Client: Which surface of the target does the binder cover?

Consultant: The target is a Deinococcus HigB family toxin, from a type II toxin-antitoxin system. The binder, a nanobody, lies across a patch of strands flanked by a helix and the C-terminal tail, which it reaches with CDR2 and CDR3. All structures and binding changes here are computed predictions, not lab measurements.

Client: The target sequence is: MMTICHHVCMPMNVIAWKKLKTFADRYPDALEPLDHWYKLARKANYTSFADVKEDFGSADWVGGYIVFNIGGNKYRLIVFPNFEGKRLLVEAIFTHKEYDAWKP

The starting nanobody is: QVQLQESGGGLVQAGGSLRLSCAASGNIFSSNLNGWYRQAPGKEREFVAGILRRGGTIYADSVKGRFTISRDNAKNTVYLQMNSLKPEDTAVYYCAVLLGLSFDPEDPDQYWGQGTQVTVSS

Structure prediction before any mutation:
């Protein structure tokens, strides 16, 4: 019996992770939470937002983006997903105040 | 090397409108964050408005509802429509392309224009 692993089984490709590490150089308290997020996300096999929410219970779906809480309530990580292409594109990272002003 | 050029500044009466433009020498806006900032004499440069790669926008509280950022990727141009202008909006306005993920003006990976003066008389 051969099990065929379609794109559904493939791990996510997290695009622009290097830019998040550069952000953490200026915001050191974001480094450990972002590293934790990255390690979990890059190994995941997401087919929908529901799958994301199983790993990240506080994540939100906002205007076609996934918004992750990072460092408790200090930062919001804005990610554009392509579930078919197995990509998570890091778009921006906001402080809490910046997120409150954002219109997707 | 990327070149950014602001235009559209000038003198306007309070309550008036101006539209600022920022043209790039290359196709750099669509793949990056873009922002407008301003600096009044004796003050630090402050964030005004930003636009994400996919068109989401963010505004400083002081300009929300009065200013609109937009982008025309075909023209490599970012705009700031400024309505209901107040004397406190008087500043040099700068456009920026932000190669990082944050609108923090202290981030190292940014390109800035030369600035355009906006003066709002009472």
């Amino acid at each position: 019996m051969m099990t065929i692993c379609h794109h559904v089984c493939m791990p996510m490709n997290v695009i622009a992770w290097k830019k998040l590490k550069t952000f953490a150089d200026r915001y050191p308290d974001a480094l450990e939470p972002l590293d934790h997020w990255y390690k979990l996300a890059r190994k995941a096999n997401y087919t929908s937002f529901a799958d994301v929410k199983e790993d990240f219970g506080s994540a939100d779906w906002v205007g076609g983006y996934i918004v992750f809480n990072i460092g408790g309530n200090k930062y919001r990580l804005i990610v554009f997903p392509n579930f078919e292409g197995k990509r998570l594109l890091v778009e921006a990272i906001f402080t809490h105040k910046e997120y409150d002003a954002w219109k997707p | 090397q990327v070149q950014l050029q602001e235009s559209g500044g000038g003198l306007v009466q309070a309550g008036g409108s101006l539209r600022l433009s920022c043209a790039a020498s290359g196709n750099i806006f669509s793949s990056n964050l873009n922002g407008w900032y301003r600096q009044a004499p004796g003050k630090e440069r402050e964030f005004v408005a930003g636009i994400l790669r996919r068109g989401g926008t963010i505004y400083a509280d002081s300009v929300k509802g009065r200013f609109t950022i937009s982008r025309d990727n075909a023209k490599n141009t970012v705009y700031l429509q400024m309505n209901s202008l107040k004397p406190e909006d008087t500043a040099v306005y700068y456009c920026a392309v932000l190669l990082g993920l944050s609108f923090d003006p202290e981030d190292p990976d940014q390109y800035w224009g030369q600035g355009t003066q906006v003066t709002v008389s009472s």

Numbering runs sequentially along each chain, without an antibody scheme. What does D107N do?

Consultant: Binder D107, in CDR3, forms a salt bridge with R26 on the target's helix. The edit makes little difference in silico. N107 hydrogen-bonds to the same arginine, so a neutral partner seems to serve as well. The parent sequence, meaning the best design so far, stays the same.

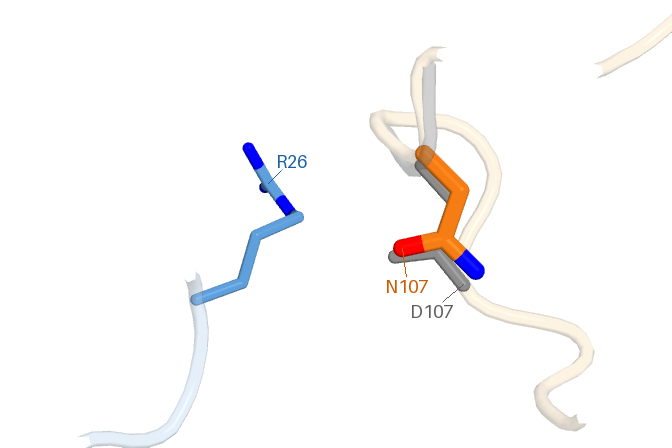
D107N beside target R26, with the old side chain gray, the new one orange and target residues blue. Dashes in these pictures mark polar contacts in a single prediction; the text goes by what most predictions agree on, which may be fewer bonds.

Client: What about T57Y in CDR2?

Consultant: Binder T57 makes a backbone-to-backbone hydrogen bond with K103 in the target's tail. The variant performs on a par with the parent sequence and is set aside. Tyrosine keeps the bond, which needs no particular side chain.

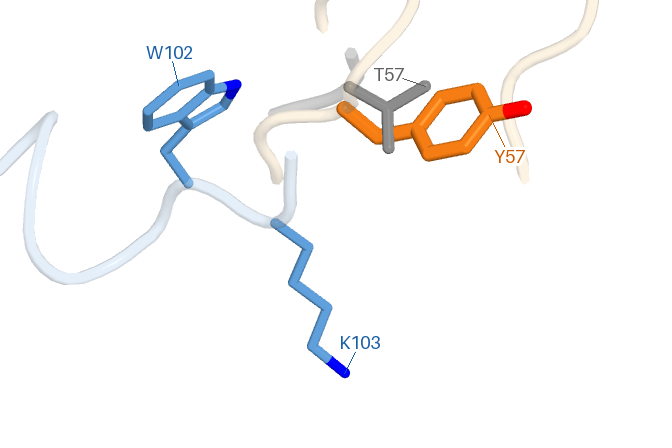
T57Y with target W102 and K103.

Client: The next step combines R54Y and I58A.

Consultant: In CDR2, R54 rests on target Y65 and F80, and I58 on target E98, A101 and W102. The pair underperforms in silico and is dropped. Y54 makes a backbone hydrogen bond to Y65 and lies against target F80 and L89, while A58 reaches only W102. Binder R53 also loses its salt bridge to target E91. Reduced packing may be responsible, but neither edit can be blamed alone.

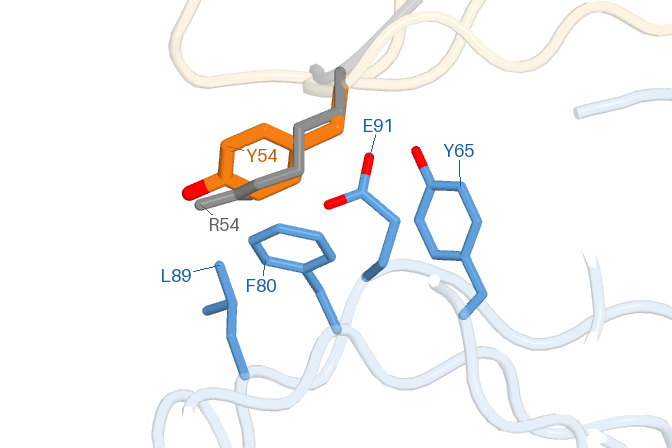
R54Y with target Y65, F80, L89 and E91.

Client: And L52S?

Consultant: Binder L52, in CDR2, sits against target E91, F94 and W102. With serine, the design underperforms by a wide margin in silico, so leucine stays. The model cannot place the variant reliably, leaving no new contacts to read. A small polar side chain probably leaves the two aromatic rings poorly covered.

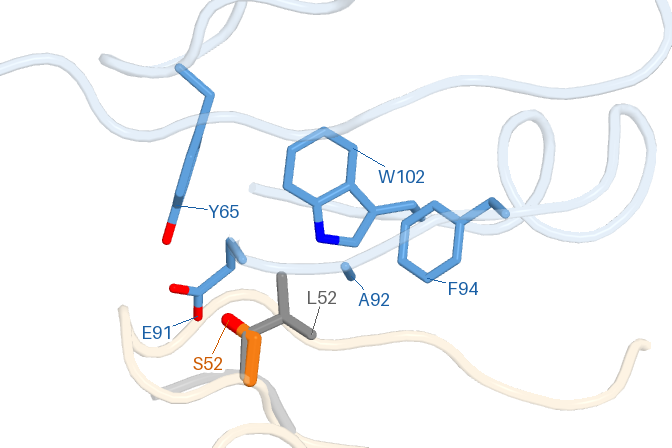
L52S laid onto the earlier design's pose, with target E91, F94 and W102 among the residues drawn.

Client: How does T57I fare?

Consultant: It replaces the threonine whose backbone pairs with target K103. The computed result is essentially unchanged, and so is the parent sequence. I57 only grazes target W102 and the backbone bond is absent, which suggests that this bond is dispensable here.

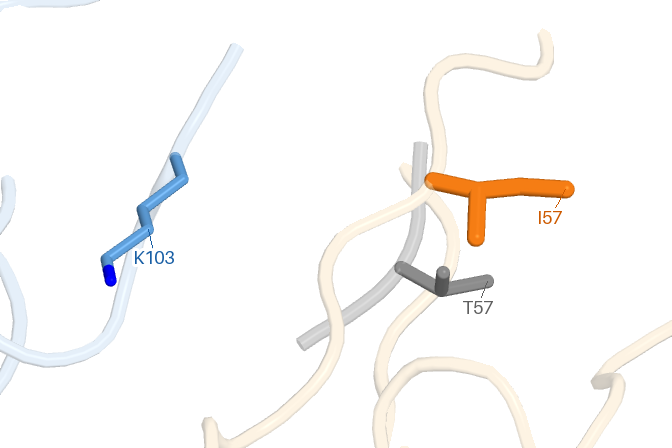
T57I beside target K103.

Client: What happens with I58L?

Consultant: Binder I58 contacts target E98, A101 and W102. Leucine outperforms it in silico, and this variant becomes the parent sequence. L58 keeps all three neighbours and adds target F94. Leucine branches farther from the backbone, which plausibly lets the same nonpolar bulk reach that ring.

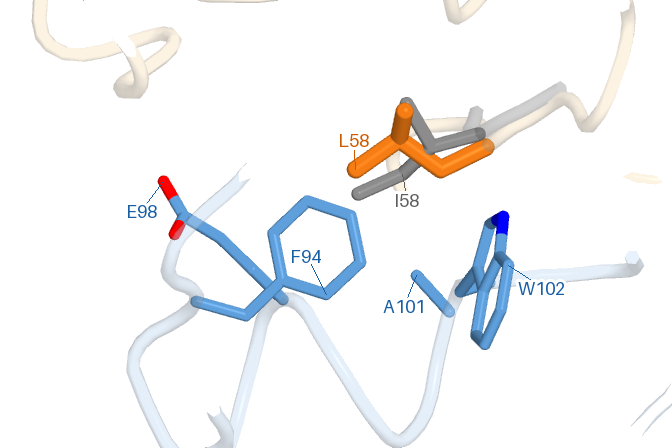
I58L with target F94, E98, A101 and W102.

Client: And R53P, in the same loop?

Consultant: Binder R53 engages target E91 through a salt bridge, hydrogen bonds and packing, while lying near the like charge of target K19. Proline comes out about even in silico and is not adopted. It retains only the packing on E91, and nearby contacts shuffle, with binder R54 and L101 now touching E91 and L52 shifting to target A92. The lost bonds may matter little, or relief from the repulsion may offset them.

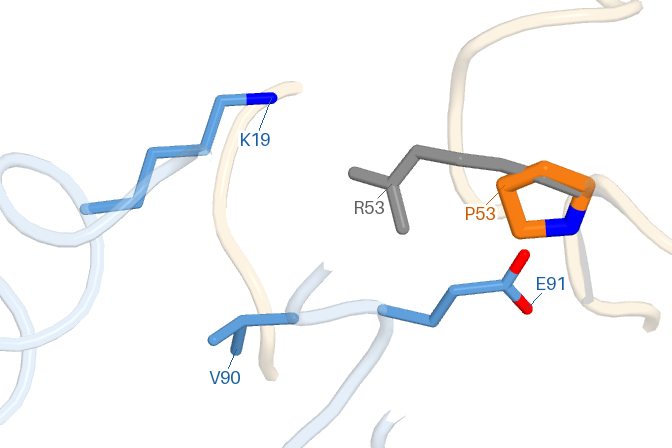
R53P with target K19, V90 and E91.

Client: What do G56S and D107E do together?

Consultant: In the parent sequence, G56 of CDR2 only brushes target W102, K103 and P104, and D107 is now scarcely in contact with target R26. The double edit outperforms in silico, and both changes carry forward. S56 hydrogen-bonds to W102 and fits against it and P104, while the longer E107 lies along R26. Binder Y59 gains a backbone bond with target A101 and contact with K103, although R53 loses its salt bridge. A closer fit to the tail may help, but this step cannot divide the credit.

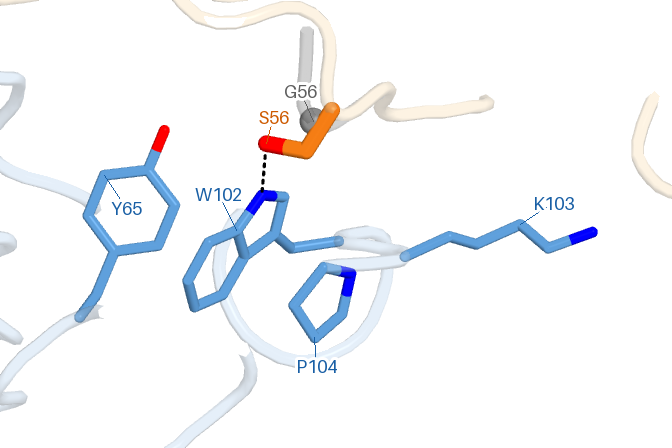
G56S with target Y65, W102, K103 and P104.

Client: What about Y59I?

Consultant: Binder Y59, at the edge of CDR2, has that backbone bond with target A101 and leans on K103. In silico the edit outperforms the parent sequence, so it is kept. I59 makes the same contacts, so these do not explain the gain. The visible differences are in CDR3, where D104 now packs against target Y27 and E106 against R26, perhaps through a small shift in the pose.

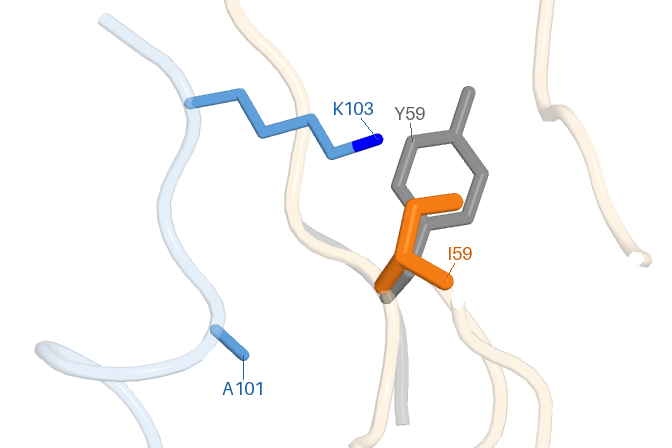
Y59I with target A101 and K103.

Client: How does D104N compare?

Consultant: Binder D104 forms a salt bridge with target R26, and both hydrogen-bonds to and rests on Y27. The prediction is a near tie, and aspartate stays. N104 keeps the hydrogen bond to Y27, and binder E107 picks up contacts with that tyrosine, while E106 leaves R26. The charge seems unnecessary, possibly because neighbouring polar groups compensate.

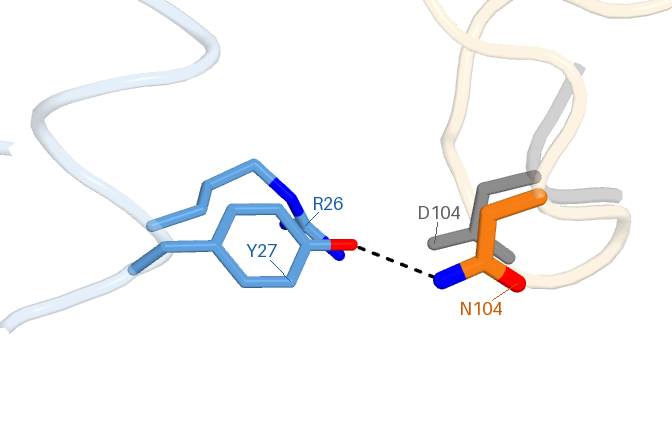
D104N with target R26 and Y27.

Client: What if S56G puts the glycine back?

Consultant: Binder S56 hydrogen-bonds to target W102 and touches P104. The reversal underperforms in silico, so serine remains. Glycine only skims the tail, and binder D104 loses its packing on target Y27. This edit isolates position 56 and supports a contribution from serine, probably through its bond to W102.

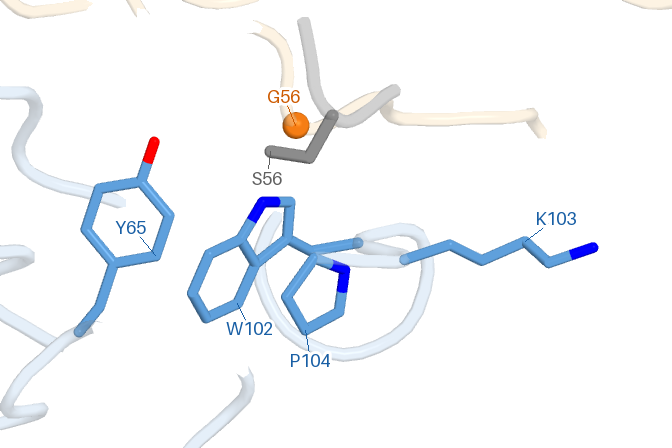
S56G with target Y65, W102, K103 and P104.

Client: And L58E?

Consultant: Binder L58 nestles among target F94, E98, A101 and W102. Glutamate underperforms sharply in silico and is discarded, with no trustworthy pose emerging. It would put a negative charge into a largely nonpolar site beside the acidic E98, likely costing both desolvation and repulsion.

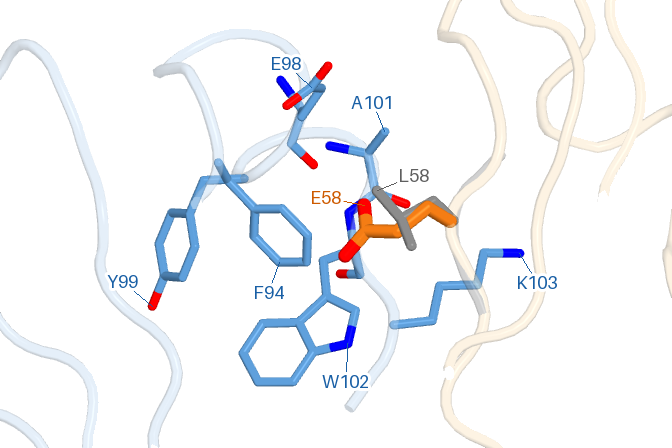
L58E laid onto the earlier design's pose, with target F94, E98, A101 and W102 among the residues drawn.

Client: What does L99Y do in CDR3?

Consultant: Binder L99 hydrogen-bonds through its backbone to target K19. The variant neither outperforms nor underperforms in silico, and the parent sequence stands. Tyrosine preserves that bond and adds no contact, so this side chain appears to have little role at the interface.

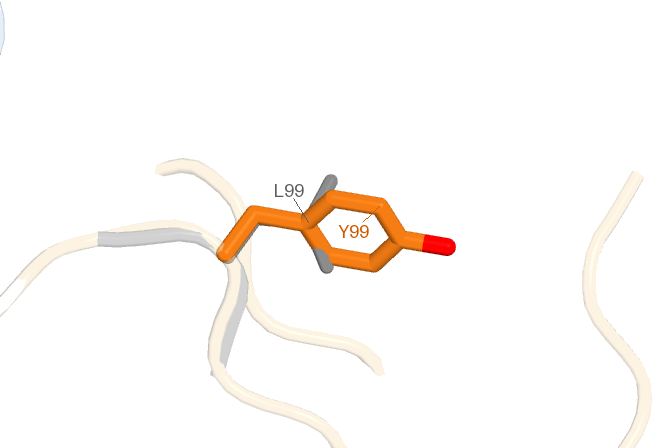
L99Y, with no target residue close enough to be drawn.

Client: What about T57I on the present parent sequence?

Consultant: Binder T57 still pairs with the backbone of target K103. Again the computed outcome is level, and threonine is retained. This time I57 keeps the bond and also packs against K103, while binder K64 comes near that lysine's like charge. Taken with the earlier edits here, the position looks tolerant.

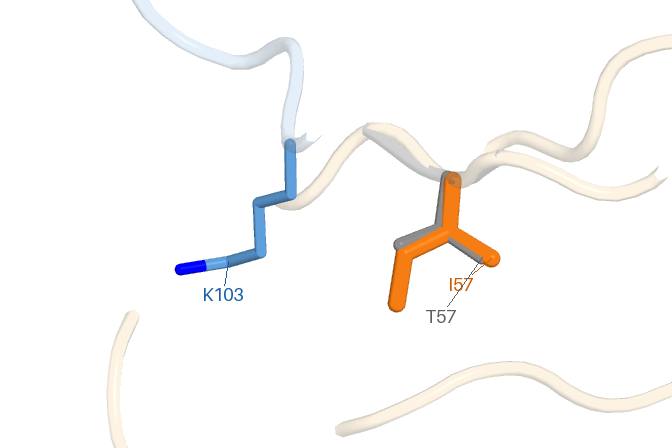
T57I on the updated parent sequence, beside target K103.

Client: And F103Q?

Consultant: The binder's F103, in CDR3, lies against target F94. The design underperforms heavily in silico, so phenylalanine stays. The predicted placement is too uncertain to show new contacts. A flexible polar amide is probably a poor substitute for ring-against-ring packing.

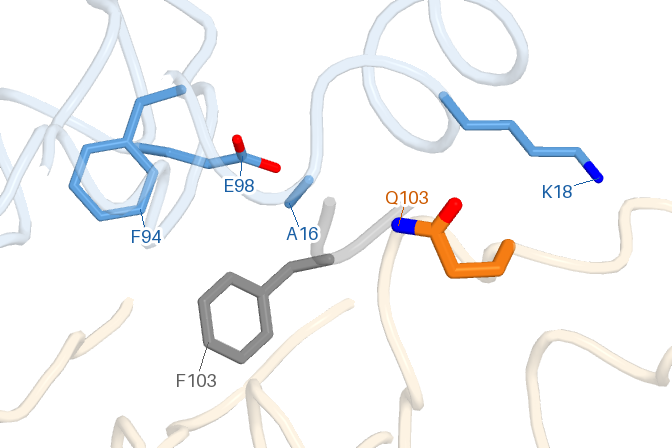
F103Q laid onto the earlier design's pose, with target A16, K18, F94 and E98.

Client: What happens when I59Y and E107D are combined?

Consultant: Binder I59 bonds to the backbone of target A101 and touches K103, while E107 lies along target R26. Restoring both starting residues underperforms in silico, and neither edit is kept. Y59 holds the same contacts, but D107 hardly reaches R26, and binder D104 and E106 lose their packing on Y27 and R26. Those are the contacts that arrived with I59, so position 59 could explain the drop. The separate value of E107 remains unresolved.

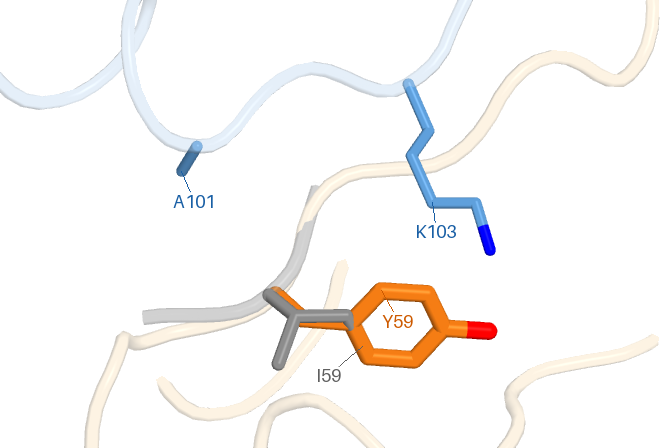
I59Y with target A101 and K103.

Client: Which design is best overall?

Consultant: The one carrying G56S, I58L, Y59I and D107E. It far outperforms the starting nanobody in silico, and its interface is predicted with confidence.

Its sequence is: QVQLQESGGGLVQAGGSLRLSCAASGNIFSSNLNGWYRQAPGKEREFVAGILRRGSTLIADSVKGRFTISRDNAKNTVYLQMNSLKPEDTAVYYCAVLLGLSFDPEEPDQYWGQGTQVTVSS

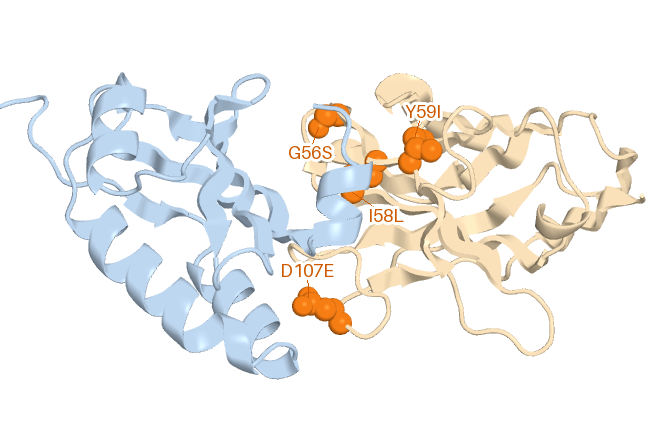
The final complex, with the target pale blue, the binder pale orange and side chains that differ from the start as orange spheres.

Client: So what does this target want from a binder?

Consultant: The predictions favor nonpolar cover for target F94 and W102, supplied by binder L52, L58 and F103. Leucine suits position 58 better than isoleucine. Along the target's tail, they favor serine over glycine at binder position 56, where it can hydrogen-bond to W102, and isoleucine over tyrosine at 59. Binder L101 also sits among target K19, L20, V90 and A92, though no edit tests it.

The salt bridges to target R26 and E91 look individually replaceable, and binder positions 53, 57, 99 and 104 accept the substitutions tried. What the predictions most strongly disfavor is a polar or charged side chain in place of the hydrophobic ones at binder positions 52, 58 and 103.